A minibinder against alkyl hydroperoxide reductase subunit F

The starting design was a helical minibinder of 86 residues that lay with its third helix across the target, bacterial alkyl hydroperoxide reductase subunit F. Every structure and every effect on binding described here was predicted by computation, and none was measured.

Target sequence: MALFEEKIQQQLKEILKSMKEEVTIVNFTQEIECPMCRETRLFVEEIGSLSEKLKVKVYNFVTDKEIAMRYKIDKIPAIALLDKDEKDYGIRFYGLPGGYEINSFLGAILELSGKREPIPDELMKRIKSIDRDIHIQVFVSLGCPHCPAAVSTAHRLAMENEHITADMIDANNFVPLSQKYNVTGVPKIVFNDKFELIGAHPLNTFLDVIDRLKDYGINID

Starting design: EENFLEAIDEAMELMEEIKELLRDGDDDFDDDDFDEEMKEADKAFSKVVKAYAENGSDEDEELYRRFMLAYQIMVIAVNMYFHSKQ

Folding the sequences together gives this model.
């Protein structure tokens, strides 16, 4: 069953034509007790059908538990993106990446396919110097036009440094988690459960917060 | 429950207005006015989410899921409309 009208399908196909290499979309789902899992799978499968360079793999969160654990998936619906060599950079979408998040979803696909925007050398040196595990959670609302920029920035950091993992989290789909982090405005960006940003911010601001985590780690007993 | 159904009705009405604007999208209309309509729809969407969390029943789940998907598809259509004007 098609989710998108023919006009929208053609626009999505046109965007995906700019992919250079293959990308694999990995969807973790379950048939029961998972709001939006069925809808997310339909979404992923339809997007995947729009390009021969997209592959889709669907796993059951429970019966394929070993695979879910390998990708460190702890909530569903979940999407991971892999490059042409099936390398996992730690890029995650938790929830259906619909609404305005179609932009961060397509953006991540294009970047993993080989279409990455250049980063100034100074900032790239800062990214590559990160030697601690960083987990970035970007809480969004799917109707938030400024949220995709924050998601894409976090995902790009994960692409450039193996110590960084980055999640888009639909705040309306994961309500208890959103309450835990007191998400009252979006985007809300949480770094290692310790520091946060509210609103869209440039890459250098993400790096400034990550630098504070270095200080935090030195001062923690 | 009554708050949930009222929130759904309000959100659906705003969604239909936006869908009509997209059908007439060859007409030249102000992007700022469109942003205001989307802001109102996002507010209504948030009310639905809150009402379901506070007052939703198991019987409301199917309607809630259908609404959630429809809203997301509408916002994608809005986004693609602006891409096509590039």
């Amino acid at each position: 069953m098609a989710l998108f009208e023919e006009k929208i399908q053609q626009q999505l196909k046109e965007i995906l034509k700019s992919m250079k290499e293959e990308v694999t979309i990995v969807n973790f789902t379950q048939e029961i007790e998972c709001p939006m899992c069925r809808e997310t799978r339909l979404f992923v499968e339809e997007i995947g059908s729009l390009s021969e360079k997209l592959k889709v793999k669907v796993y059951n969160f429970v019966t394929d538990k070993e695979i879910a654990m390998r990708y460190k998936i702890d909530k569903i619906p979940a999407i991971a993106l892999l490059d042409k060599d099936e390398k996992d950079y730690g890029i995650r979408f938790y929830g259906l990446p619909g609404g305005y998040e179609i932009n961060s979803f397509l953006g991540a696909i294009l970047e993993l396919s080989g279409k990455r925007e250049p980063i100034p050398d100074e900032l790239m040196k800062r990214i590559k110097s990160i030697d601690r595990d960083i987990h970035i959670q970007v809480f969004v609302s799917l109707g938030c036009p400024h949220c995709p920029a924050a998601v894409s920035t976090a995902h790009r950091l994960a692409m450039e440094n193996e110590h960084i993992t980055a999640d888009m989290i639909d705040a309306n789909n994961f309500v208890p988690l959103s309450q835990k982090y007191n998400v009252t405005g979006v985007p809300k960006i949480v770094f290692n459960d310790k520091f946060e940003l509210i609103g869209a911010h440039p890459l250098n601001t993400f790096l400034d917060v990550i630098d504070r985590l270095k200080d935090y780690g030195i001062n923690i007993d | 429950e009554e708050n949930f159904l009222e929130a759904i009705d309000e959100a659906m009405e705003l969604m239909e207005e936006i869908k009509e604007l997209l059908r007439d999208g060859d007409d030249d209309f102000d992007d700022d006015d469109f942003d205001e309509e989307m802001k109102e729809a996002d507010k209504a969407f948030s009310k639905v989410v809150k009402a379901y969390a506070e007052n939703g029943s198991d019987e409301d789940e199917e309607l809630y899921r259908r609404f959630m998907l429809a809203y997301q598809i509408m916002v994608i259509a809005v986004n693609m409309y602006f891409h096509s004007k590039q």

Near the beginning of that helix, binder R65 formed a salt bridge with target E39, while binder M68 and L69 rested on target M36, L3 and E39. In the middle, binder Q72, I73, V75 and I76 covered target F4, L142 and the stretch from L96 to I102. At the far end, binder M80 lay against the target helix bearing Q11 and L12, and binder N79 and H83 hydrogen-bonded to target N103. From the second helix, binder V49 reached target N172.

The first variant combined Q72->T and S84->A, and predicted binding was essentially unchanged. In the middle of the third helix, glutamine had lain against target L96, G98 and L142. The shorter threonine kept only G98 of these but hydrogen-bonded to the backbone of target G99. Binder S84 had only grazed target Q11, and alanine made no lasting contact. The binder also shifted, gaining contact with target Y100 while losing it with M36 and I8, so gains and losses may have cancelled. The starting design remained the working design.

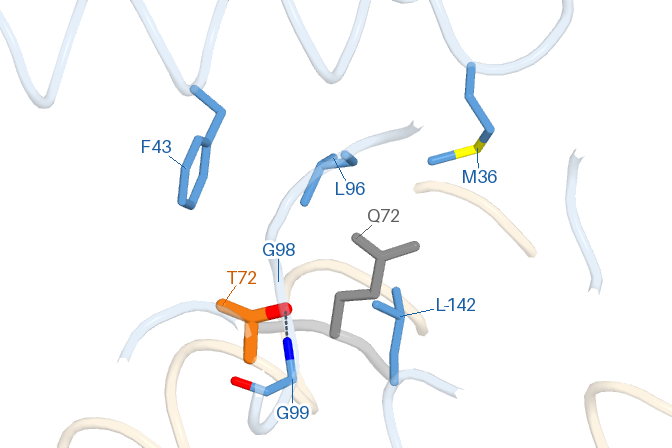
Q72->T near target L96, G98, G99 and L142, with the old side chain in gray, the new one in orange and target residues in blue. Each close-up shows one of several predicted models, with close polar atoms joined by dashes; only those that persist from model to model count as bonds in the text.

With V78->L, also in the third helix, the design ranked about the same. Valine had scarcely reached target Y100, and the larger leucine found no steady partner, which suggests that the position lay too far to the side to use extra bulk. The mutation was not kept.

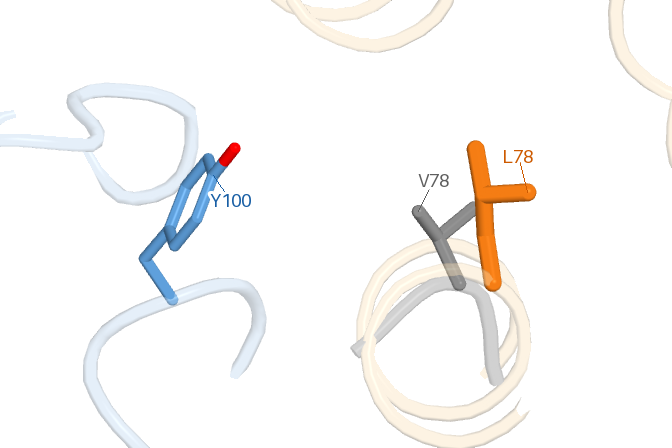
V78->L beside target Y100.

The mutation I76->R was predicted to impair binding severely and was discarded. Isoleucine had sat at the center of the interface, against target F4, G98, G99 and I102. With arginine, no reliable binding arrangement emerged. A long, charged side chain probably could neither fit this close, nonpolar site nor make up for the water it would lose there.

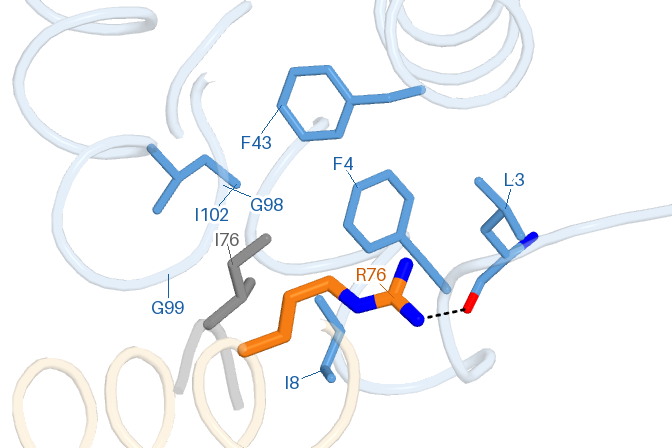
I76->R among target F4, G98, G99 and I102.

A variant carrying Q72->N and V78->D ranked far lower and was also dropped. It could not be placed on the target with confidence, so there were no new contacts to inspect. Asparagine offered a shorter polar group to target L96 and L142, and aspartate put a charge near target Y100. Both also favor helices less than glutamine does, but the loss could not be assigned to either mutation.

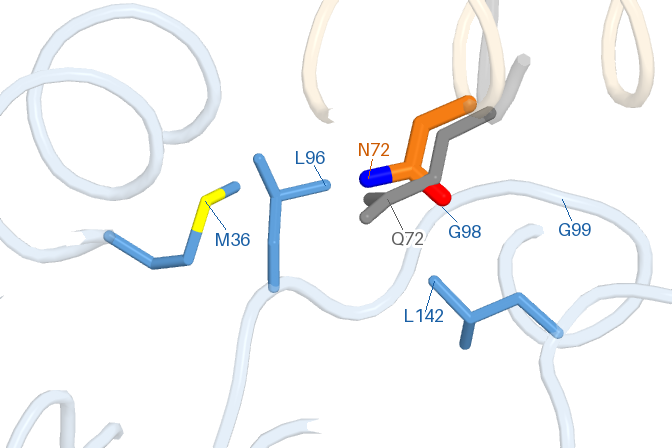
Q72->N near target L96, G98, G99 and L142.

R65->N left predicted binding much as it was. Early in the third helix, arginine had paired with target E39 but also lay close to the positive charge of target R38. Asparagine gave up both interactions and rested on target M36. Removing an attraction together with a repulsion may have had little net effect, and the working design kept its arginine.

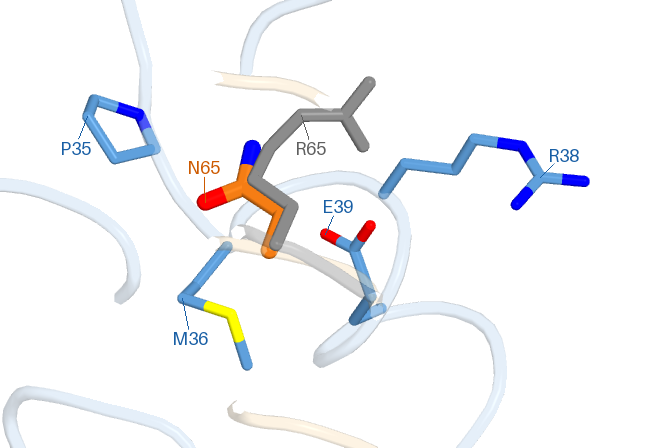
R65->N beside target M36, R38 and E39.

The variant with I73->L was expected to be a stronger binder. In the middle of the third helix, isoleucine had touched only target F4, whereas leucine reached both L3 and F4. Binder H83 also came to rest on target I15. Leucine is the same size as isoleucine but branches farther from the backbone, which probably suited this hydrophobic patch. This variant became the working design.

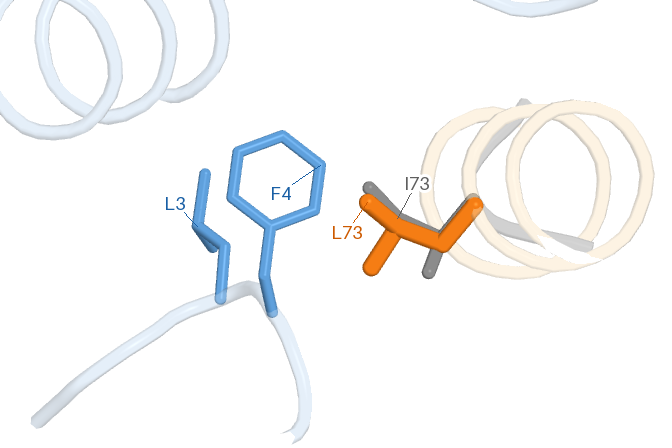
I73->L beside target L3 and F4.

Next came Q72->I, which improved predicted binding. In the working design, glutamine had touched target G98, G99 and L142. Isoleucine lay against L96, G98 and L142 and preserved the hydrogen bond between the binder's main chain and that of target G99. Nearby, binder I76 gained contact with target G98, and binder N79 with target Y100. A nonpolar side chain plausibly matched the two target leucines better than an amide did, and the mutation was carried forward.

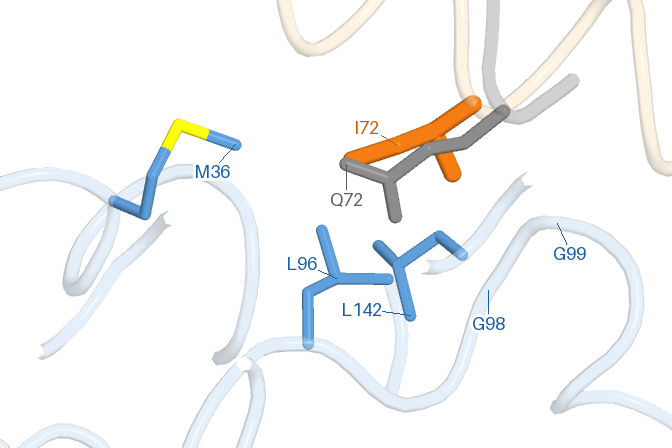
Q72->I among target L96, G98, G99 and L142.

With I76->T, the ranking hardly moved. Threonine still touched target F4 but gave up isoleucine's packing against G98, G99 and I102. It hydrogen-bonded instead to the backbone of target G99, as did binder N79, while binder I72 lost its main-chain bond to that residue. Unlike arginine, threonine is compact and uncharged, and its polar bond may have offset the lost packing. Isoleucine was retained.

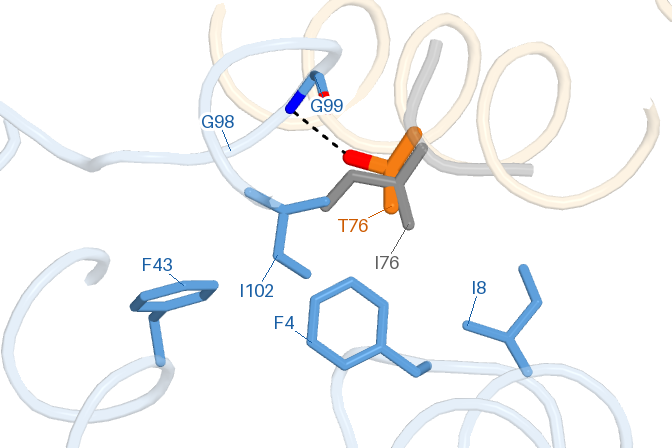
I76->T among target F4, G98, G99 and I102.

The pair V49->A and D60->E ranked higher than the working design. In the second helix, alanine touched target N172 just as valine had. Position 60, in the third helix, had no steady target contact with either acidic residue. Elsewhere, binder S46 gained a hydrogen bond to target N172, binder A53 met target V175, and binder Y64 met target P35. The smaller alanine may have let the second helix settle closer, and glutamate may have steadied the third, but neither was tested alone. Both entered the working design.

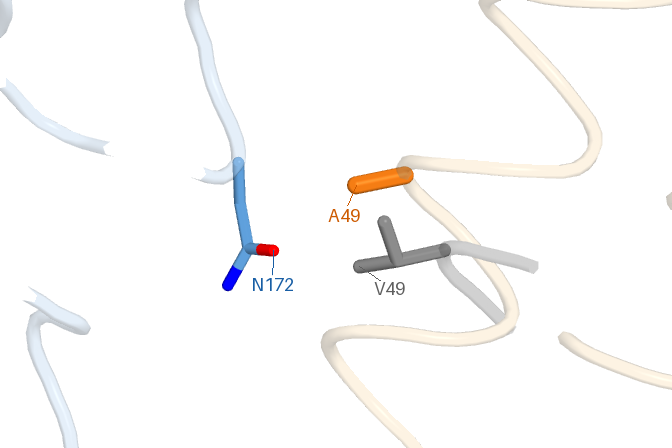
V49->A beside target N172.

Predicted binding was no different overall with E40->K and S46->T, both in the second helix. The charge reversal at position 40 involved no lasting contact with the target. Threonine preserved serine's hydrogen bond to target N172 and added some packing against it, apparently too little to matter. Neither mutation was adopted.

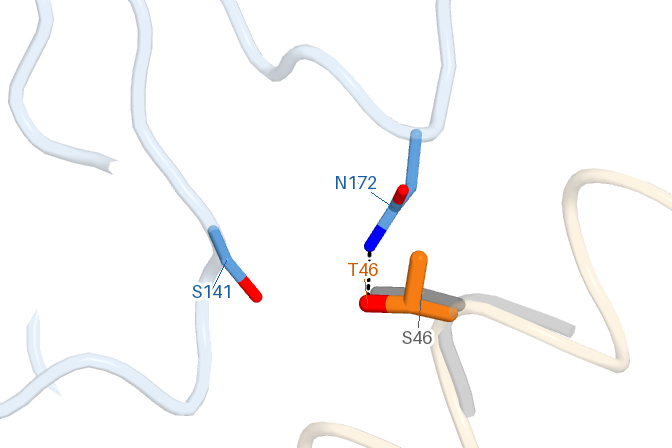
S46->T near target S141 and N172.

I76->T was then tried in the updated working design, and it again ranked about level. As before, threonine held on to target F4 and exchanged the rest of isoleucine's packing for a hydrogen bond to the backbone of target G99. The changes around the second helix had evidently not altered this balance, and isoleucine stayed.

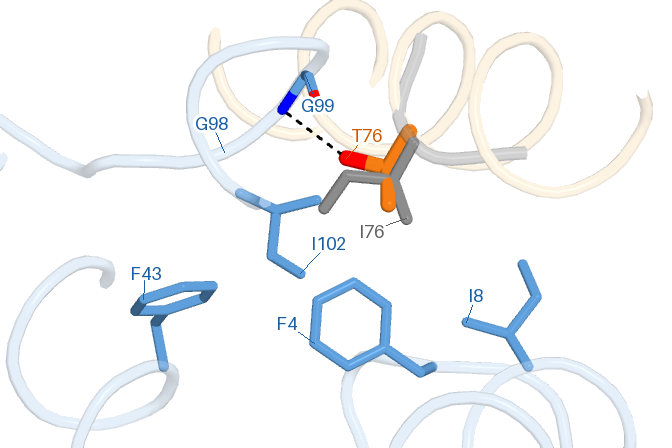
I76->T shown with target F4, G98, G99 and I102.

The M80->F variant was expected to bind about as well as the working design. Near the end of the third helix, methionine had touched target Q11 and L12, with a backbone hydrogen bond to Q11. Phenylalanine lacked that bond but spread across target I8, Q11, L12 and I15, while binder H83 lost its contact with I15. The ring seemed to redistribute contacts without a net gain, and it was not kept.

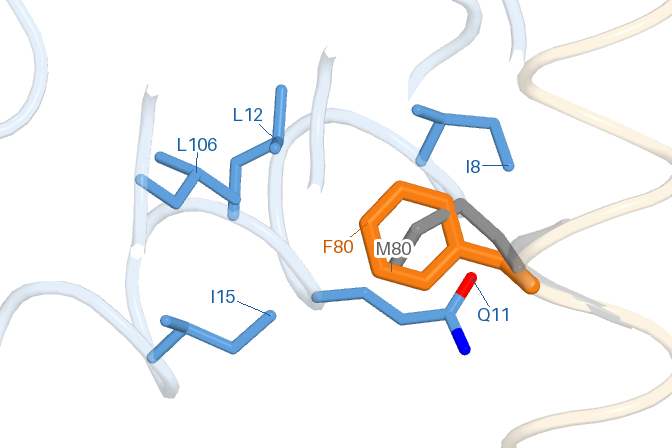
M80->F against target I8, Q11, L12 and I15.

Combining L22->M with M80->F likewise left predicted binding unchanged. Position 22, in the first helix, had no steady contact with the target as either leucine or methionine. Phenylalanine made the same exchange as before, covering more of the target helix as binder H83 left target I15. The working design stayed as it was.

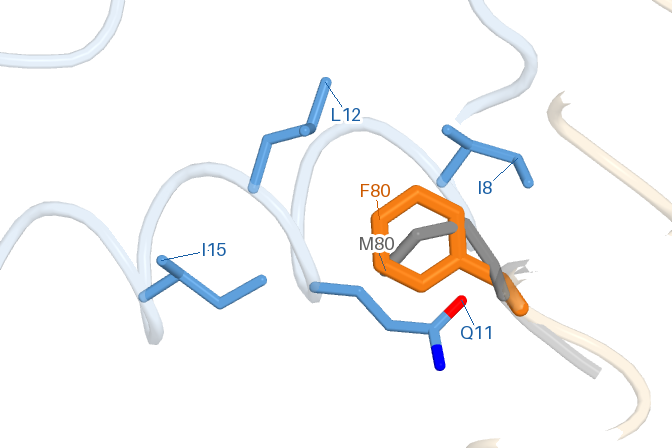
M80->F beside target I8, Q11, L12 and I15.

N79->V ranked neither better nor worse. Late in the third helix, asparagine had rested on target Y100 and hydrogen-bonded to N103. Valine cannot form that bond, but it touched both Y100 and I102. Binder H83 left target I15 and bonded to N103, perhaps compensating, and binder M80 gained contact with target I15 and I102. Binder I72 lost its main-chain bond to target G99. The mutation was set aside.

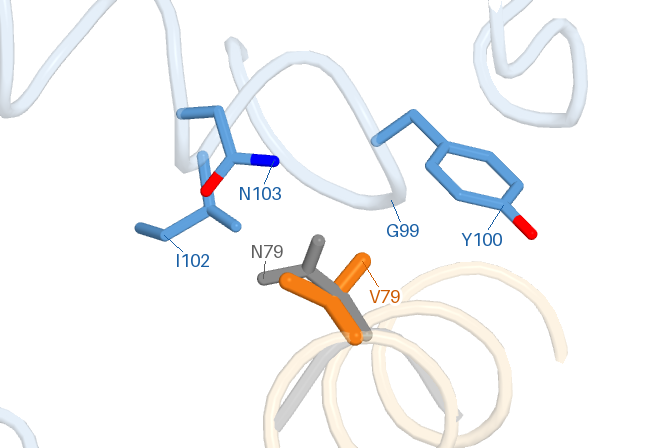
N79->V near target Y100, I102 and N103.

A variant with Y71->F and M80->F had no appreciable effect on predicted binding. In the third helix, tyrosine 71 had only brushed target G143. Phenylalanine, which lacks the hydroxyl, settled against it, as did binder V75. Binder F80 again covered target I8, Q11, L12 and I15 while binder H83 lost I15. The added contacts did not raise the ranking, and neither mutation was retained.

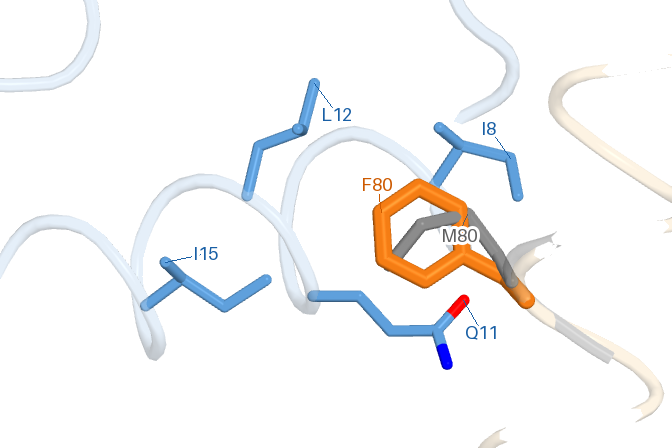
M80->F shown with target I8, Q11, L12 and I15.

The best design overall carried V49->A, D60->E, Q72->I and I73->L. It ranked far higher than the starting design, and its interface was predicted with confidence.

Final design: EENFLEAIDEAMELMEEIKELLRDGDDDFDDDDFDEEMKEADKAFSKVAKAYAENGSDEEEELYRRFMLAYILMVIAVNMYFHSKQ

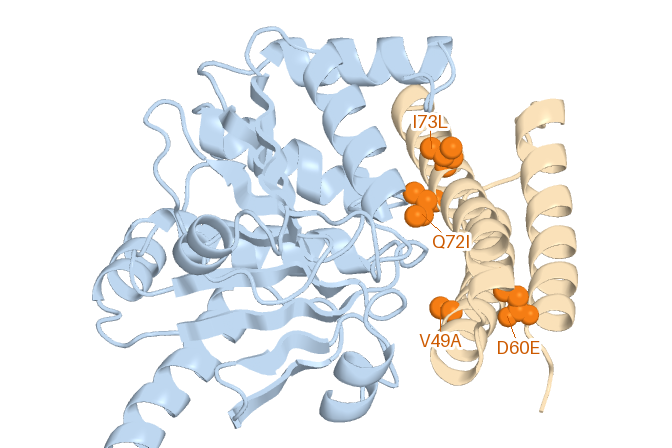
The whole final complex, with the target in pale blue, the binder in pale orange and side chains that differ from the start as orange spheres.

For this target, the predictions favored a helix with an aliphatic center laid across the loop containing target G98 and G99. Isoleucine at binder position 72 suited target L96 and L142, and leucine at 73 suited the patch formed by target L3 and F4. Position 76, facing target F4 and I102, accepted a compact, uncharged side chain, either isoleucine or threonine. Binder M68, L69 and V75 extended this nonpolar face. Along the second helix, the favored arrangement placed small residues against target N172 and V175, with serine or threonine at binder position 46 supplying a hydrogen bond, although alanine 49 was favored only in company with glutamate 60.

The edges were more permissive. Binder position 65 accepted arginine or asparagine, 79 asparagine or valine, and 80 methionine or phenylalanine, and extra bulk at 78 or 80 brought no predicted benefit. The changes to avoid, according to the predictions, were arginine at position 76 and the combination of asparagine at 72 with aspartate at 78.